# Designing a minibinder for ribonuclease P protein

The target is the ribonuclease P protein component from Porphyromonas.

Target sequence: MLRHTLGKEERIYLRSELQQLFASRGSFVCYPFRVIYHQLTRQEEHLKMMVSVPKRRLKRAVDRNRIKRLTREAFRLHKEELLDHLPAEHTLLIGYIYVGEGVKGHKSVTRGVTEALTKLSKLYDEGAQVD

Starting minibinder: NKEEEVEKVVKDFRKSLKNILKKMEELEENKSDPKEVEKVMKELESIYKEAMKRLEEVSSDVNKEEIKEVKQNFKAIFEIFESALDELEEELSQ

Co-folded model of the target and the binder:
């Protein structure tokens, strides 16, 4: 949704967000993703995401770009499941890191994305510290 | 103490990654040869391997679960940087 372009300005934002993800102590696996997350003081956006597909996982750029598109699409369509649970004073950063074997399809990617959103929603509902 | 050593490993890892980020910014700004990205990738791999080794050295029965969680986080962060370097290399190759 908010990631329709990958211009130089987008990379600068991603690098700033990458630096903030260093402080994360929270991660888990929702195959085919490893998921890392970090809570910030509220920025303009309530929820921000990035998707990472290392070349050692998928050698071809077309395959990496396909996974990124599928992941962003699934996130755009389902992110509201998490948004209703986020405190107004915070922004949550989520990193989806592809750890799948080969090029997973739409169904597998969507399941991983939505399972992560559900797990994060439950963390907020149970009053757990989202670090 | 072992718990203080874990936090020292985490702090050192984050400091080293800030250096990697600065090097990435310099490569992009200078329109550097994509081969220079390979040097930064090797440096990243070395930083990660050293951090994991140090975590294992301070592991004990008392902090074993904490060490497992920290290793998982280090792995996630490493993979994000790995992907970012891959993208930078591709960009500089154009």

All structures and binding changes here are computational predictions, not measurements.

## Design 1: E7W and N73S

Problem: Say whether E7W with N73S hurts or helps predicted binding.

Solution: It hurts greatly. Binder Glu7 forms a salt bridge with target Arg25, whereas tryptophan finds no steady partner. Binder Asn73 hydrogen-bonds to target Ser24 and rests against Arg25, whereas the shorter serine only grazes Ser24. Either loss may loosen this loop's hold. The starting sequence remains the working design.

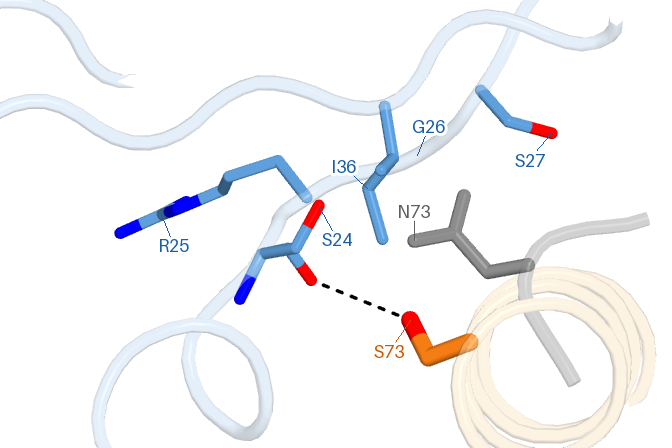
N73S near target Ser24 and Arg25, with the old side chain gray, the new one orange and target residues blue. The close-ups each come from a single predicted structure, whose polar contacts are dashed; the discussion ignores those that don't recur across predictions.

## Design 2: E7Y, E28Q and F78L

Problem: Say whether E7Y, E28Q and F78L raise predicted binding.

Solution: They don't; they lower it sharply. Tyr7 loses the salt bridge to target Arg25, and neutral Gln28 loses those to target Arg11 and Arg15. Binder position 78 only brushes the target either way, so the missing negative charges are the likelier cause.

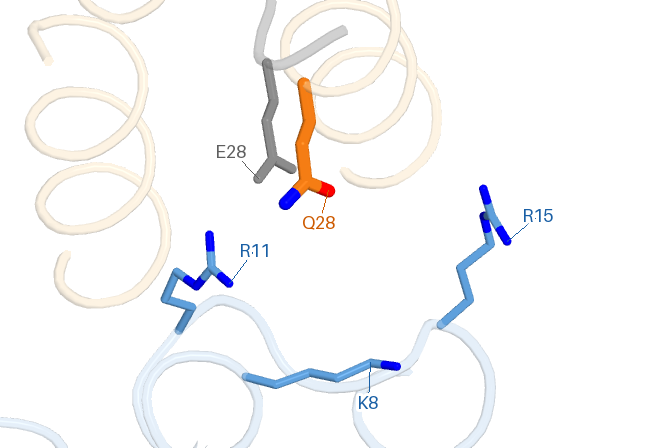
E28Q near target Arg11 and Arg15.

## Design 3: V70T and Q72G

Problem: Is predicted binding diminished in the V70T/Q72G variant?

Solution: Yes, diminished. Binder position 70 has no steady target contact, and position 72 skims target Ser27 and Arg34 both before and after. Contacts do not explain the drop, though glycine may destabilize the binder's third helix.

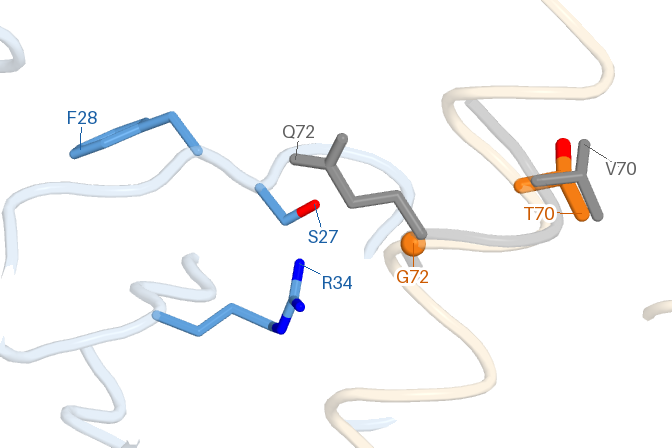
Q72G and V70T near target Ser27 and Arg34.

## Design 4: K75Q and E79R

Problem: Is the K75Q/E79R variant predicted to bind worse than the working design?

Solution: Yes, far worse. Binder Glu79 forms salt bridges with target Arg34, Arg56 and Arg57. Arg79 lies against target Pro54, Arg56 and Ile97, but brings positive charge into a positive cluster, probably at a cost. Gln75 sheds the lysine's like-charge encounter with target Arg34, along with its packing there.

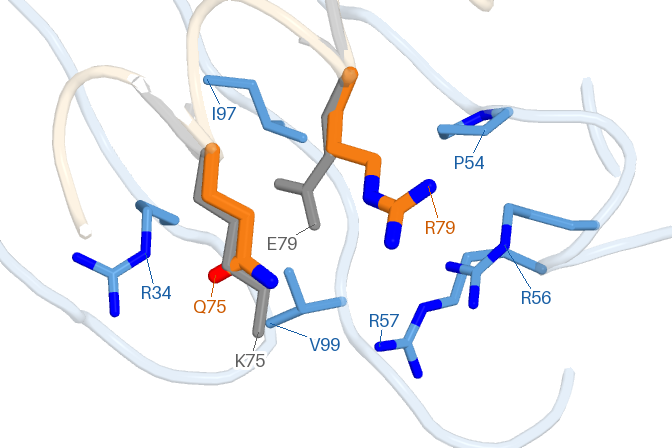
E79R and K75Q near target Arg34, Arg56 and Arg57.

## Design 5: L21I, Q72R and D86Y

Problem: Do L21I, Q72R and D86Y strengthen predicted binding?

Solution: No, it gets much weaker, and the complex cannot be modelled reliably. In the working design, Leu21 packs against target Arg15 and Gln19, Gln72 grazes target Arg34, and Asp86 hydrogen-bonds to the backbone of target Lys55. The replacements' contacts are unknown.

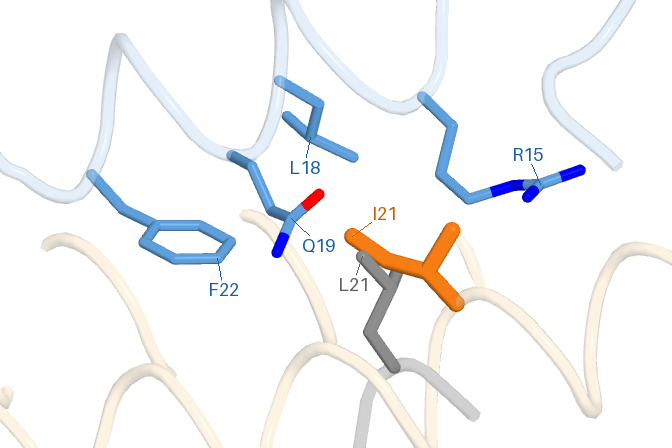
L21I near target Arg15, Leu18, Gln19 and Phe22.

## Design 6: V10R and K22D

Problem: Say whether V10R with K22D hurts or helps predicted binding.

Solution: It helps. Binder Lys22 has no steady partner, while Asp22 forms a salt bridge with target Arg15. Binder Glu25 also pairs with that arginine, as Glu28 lets go of it. Arg10 packs against target Arg25, which valine hardly reaches, despite their like charges. Either substitution could contribute, and both enter the working design.

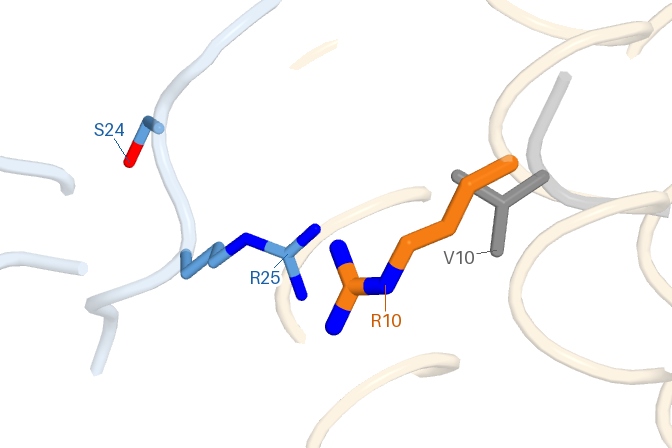
V10R near target Ser24 and Arg25.

## Design 7: A76M and E79Y

Problem: Say whether A76M and E79Y raise predicted binding.

Solution: They don't; it falls steeply. Binder Met76 keeps alanine's contact with target Arg34 but trades Ile36 for Ile97. Tyr79 hydrogen-bonds with target Ser52 and Arg56, yet cannot supply glutamate's salt bridges. The binder shifts, perhaps to fit the added bulk, and its Glu7 separates from target Arg25.

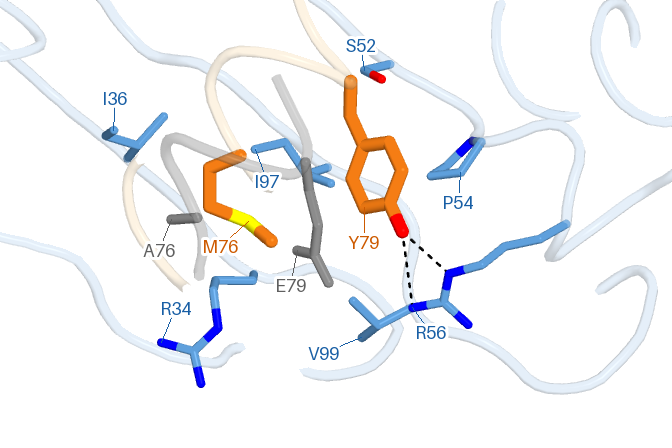
E79Y and A76M near target Arg34, Arg56 and Ile97.

## Design 8: E25N and E79K

Problem: Is predicted binding diminished in the E25N/E79K variant?

Solution: Yes, greatly. Binder Asn25 has a hydrogen bond to target Arg15 in place of a salt bridge. Lys79 still touches target Ile97, but now faces Arg57 with the same charge. Both substitutions remove acids beside arginines, which plausibly explains the decline.

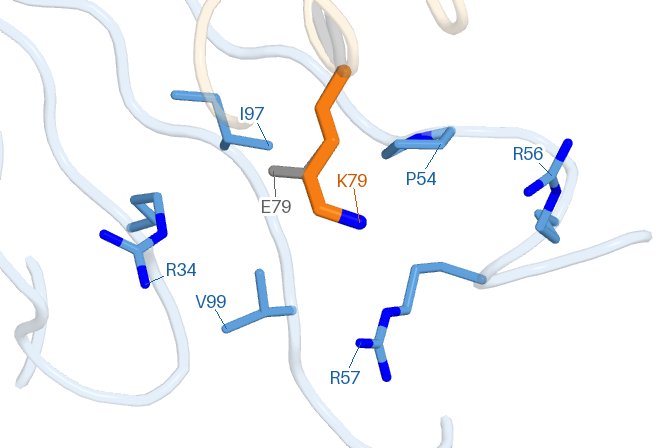
E79K near target Arg34, Arg57 and Ile97.

## Design 9: L17D and S83A

Problem: Is the L17D/S83A variant predicted to bind worse than the working design?

Solution: No, it's better, and both substitutions are carried forward. Binder position 17 still touches target Phe22, and position 83 still sits against target Ser52 and Pro54. Binder Ile80 replaces Leu21 in contacting target Phe22. These changes offer no clear explanation, though alanine favors a helix and extra negative charge may suit this basic target.

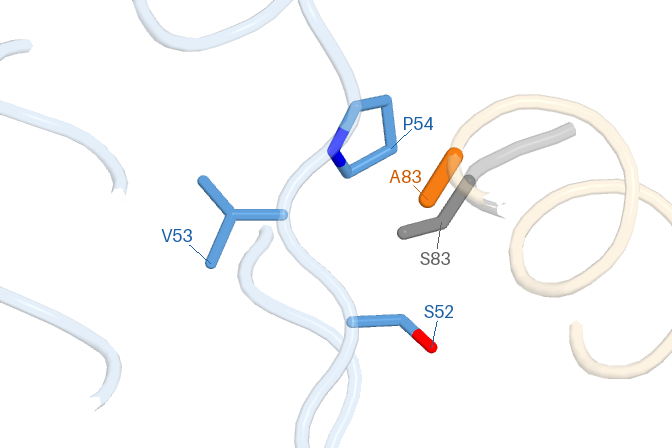
S83A near target Ser52, Val53 and Pro54.

## Design 10: D22N and E79L

Problem: Do D22N and E79L strengthen predicted binding?

Solution: No, it gets far weaker. Binder Asn22 loses the salt bridge to target Arg15. Leu79 packs against target Arg34 and Ile97 but cannot pair with Arg34 or Arg57 by charge, and the binder moves. Nonpolar contact seems a poor replacement here.

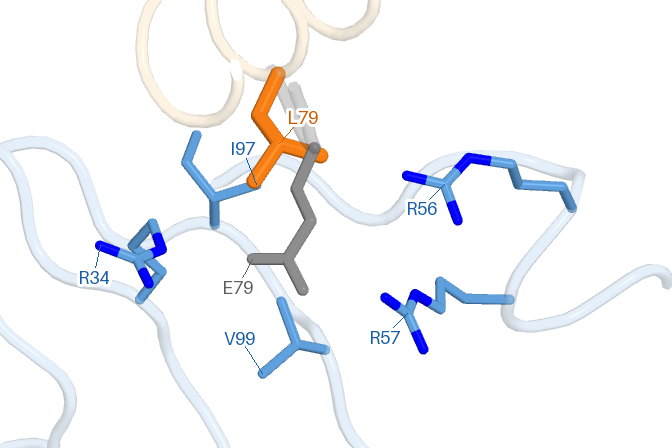
E79L near target Arg34, Arg57 and Ile97.

## Design 11: D17N, E79L and E87K

Problem: Say whether combining D17N, E79L and E87K hurts or helps predicted binding.

Solution: It hurts badly, leaving no dependable model of the complex. The working design's Asp17 touches target Phe22, its Glu79 pairs with target Arg34 and Arg57, and its Glu87 with target Lys68. Removing these acids and adding a lysine probably erodes attraction to the positive surface.

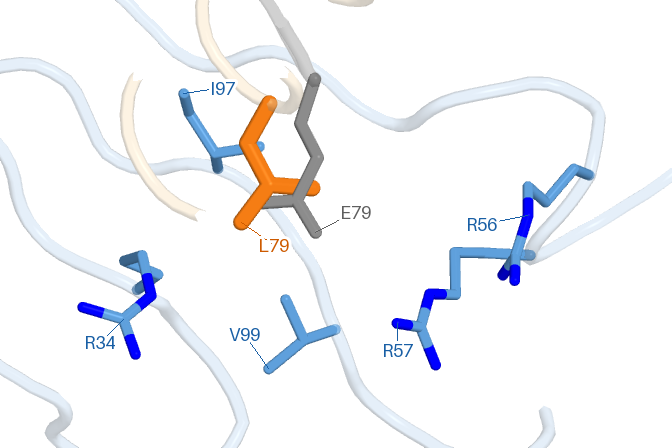
E79L near target Arg34, Arg56 and Arg57.

## Design 12: L21V and E25S

Problem: Say whether L21V and E25S raise predicted binding.

Solution: They don't; they lower it substantially. In the binder's first helix, Leu21 rests on target Arg15 and Gln19, and Glu25 pairs with Arg15. Valine and serine, perhaps too short, keep no steady contact. The binder repositions, and its Glu7 and Arg10 leave target Arg25.

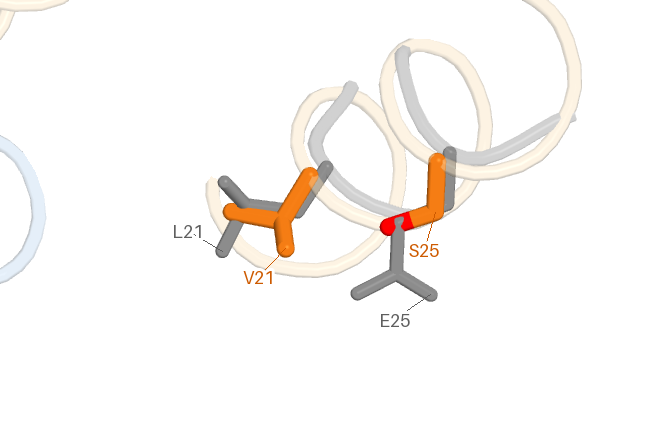
L21V and E25S, with the old binder overlaid on the new pose and no target residue near enough to draw.

## Design 13: D22W and E79Y

Problem: Is predicted binding diminished in the D22W/E79Y variant?

Solution: Yes, severely, and the binder's placement becomes uncertain. Bulky neutral rings cannot reproduce the salt bridges from binder Asp22 to target Arg15, or from binder Glu79 to target Arg34 and Arg57. Lost charge and crowding are both possible causes.

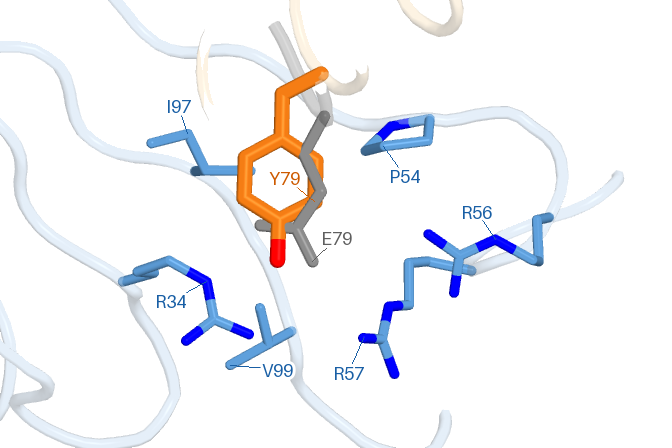
E79Y near target Arg34, Arg56 and Arg57, with the variant overlaid on the earlier design's pose.

## Design 14: D17M, N73V and F81V

Problem: Is the D17M/N73V/F81V variant predicted to bind worse than the working design?

Solution: No, it's better, and it becomes the working design. Binder Val73 exchanges asparagine's hydrogen bonds to target Ser24 for packing along Ser24, Arg25 and Gly26. Given serine's slight contact in design 1, this loop may value fit over hydrogen bonding. Met17 and Val81 both keep contact with target Phe22, a natural partner for nonpolar side chains, and binder Leu21 now reaches it too. Binder Glu28 takes over target Arg15 from Asp22. No substitution can be credited alone.

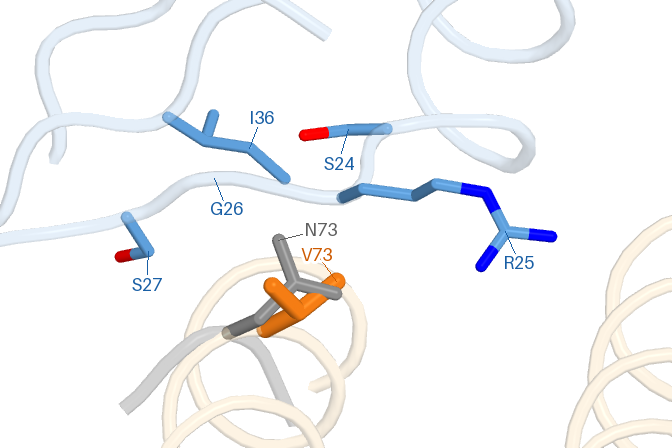
N73V near target Ser24, Arg25 and Gly26.

## Design 15: K75W and D86Y

Problem: Do K75W and D86Y strengthen predicted binding?

Solution: No, it gets weaker. Binder Trp75 removes a like charge beside target Arg34 and extends to Ile97 and Val99, but binder Ala76 and Ile77 lose their respective contacts with target Arg34 and Ile36. Tyr86 still touches target Lys55 without aspartate's hydrogen bond to its backbone. These losses may outweigh the new packing.

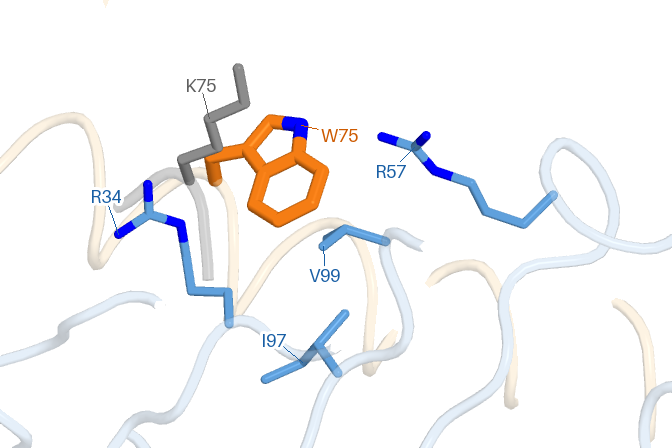
K75W near target Arg34, Ile97 and Val99.

## Design 16: E79R and E87R

Problem: Say whether E79R with E87R hurts or helps predicted binding.

Solution: It hurts. Binder Arg79 gives up the salt bridges to target Arg34, Arg56 and Arg57 and meets Arg56 as a like charge. Arg87 similarly confronts target Lys68, the former partner of Glu87. Repulsion probably replaces attraction at both sites.

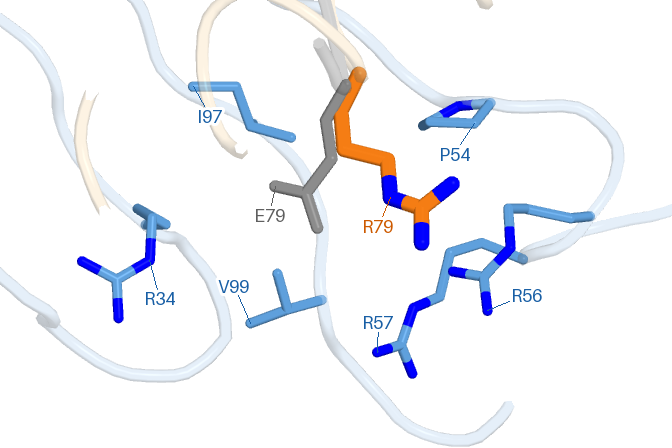
E79R near target Arg34, Arg56 and Arg57.

## Design 17: R14F and E87W

Problem: Say whether R14F and E87W raise predicted binding.

Solution: They don't; they lower it by a wide margin. Binder Phe14 retains arginine's contact with target Phe22 but not Ala23. Trp87 abandons target Lys68 for Leu6, Met50, Val51 and Ser52. The binder shifts and its Glu7 and Arg10 lose target Arg25, suggesting that the new packing comes at the expense of overall fit.

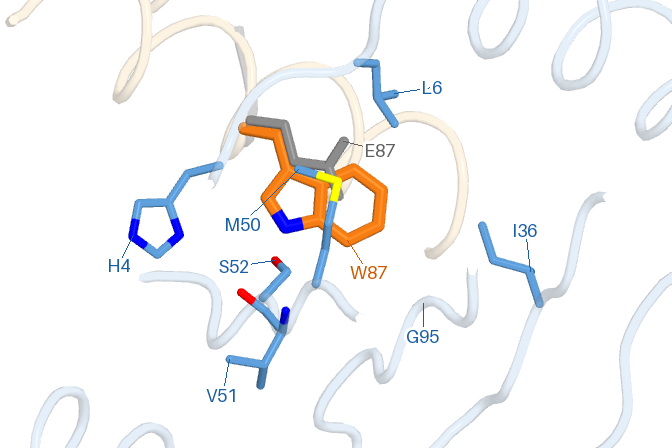
E87W near target Leu6, Met50, Val51 and Ser52, with the old binder overlaid on the new pose.

## What this target wants from a binder

Design 14 is the best overall, with a confidently modelled interface and far better predicted binding than the start. It carries V10R, L17M, K22D, N73V, F81V and S83A.

Final sequence: NKEEEVEKVRKDFRKSMKNILDKMEELEENKSDPKEVEKVMKELESIYKEAMKRLEEVSSDVNKEEIKEVKQVFKAIFEIVEAALDELEEELSQ

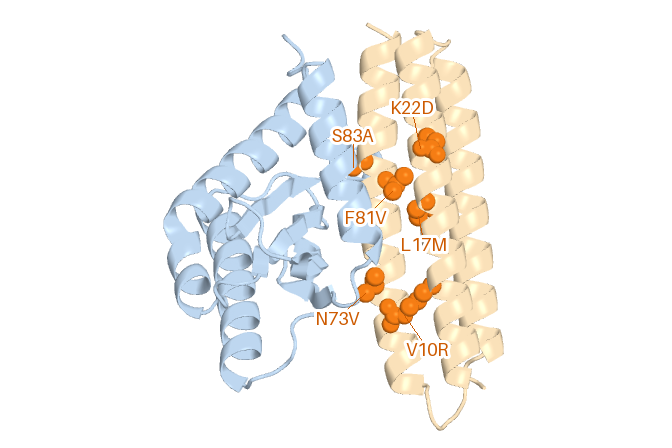
The whole final complex, with the target pale blue, the binder pale orange and side chains that differ from the start as orange spheres.

The predictions favor acidic side chains facing the target's many positive charges. Binder Glu79 pairs with target Arg34, Arg56 and Arg57, and Glu87 with target Lys68; every design replacing either fares worse, though always alongside other substitutions. Binder Glu7 holds target Arg25, Glu28 holds target Arg11 and Arg15, and Asp86 meets the backbone of target Lys55. Binder Glu82, Glu90 and Glu91 add salt bridges but go untested.

Between these charges, the models favor modest nonpolar side chains. Binder Met17, Leu21, Ile77 and Val81 gather around target Phe22, although position 17 also tolerates aspartate. Binder Ala76 and Ile80 cover target Ile36 and Ile97 respectively, Val73 fits the target's Ser24 to Gly26 loop, and Ala83 suits target Ser52 and Pro54.

The predictions disfavor neutralizing or reversing the acids at binder positions 7, 28, 79, 86 and 87, swapping Leu21 for valine or isoleucine, and placing glycine at position 72. Positive charge can be tolerated where it packs, as Arg10 does, but every design that introduces a large aromatic ring is predicted to bind more weakly, even when the ring finds new contacts.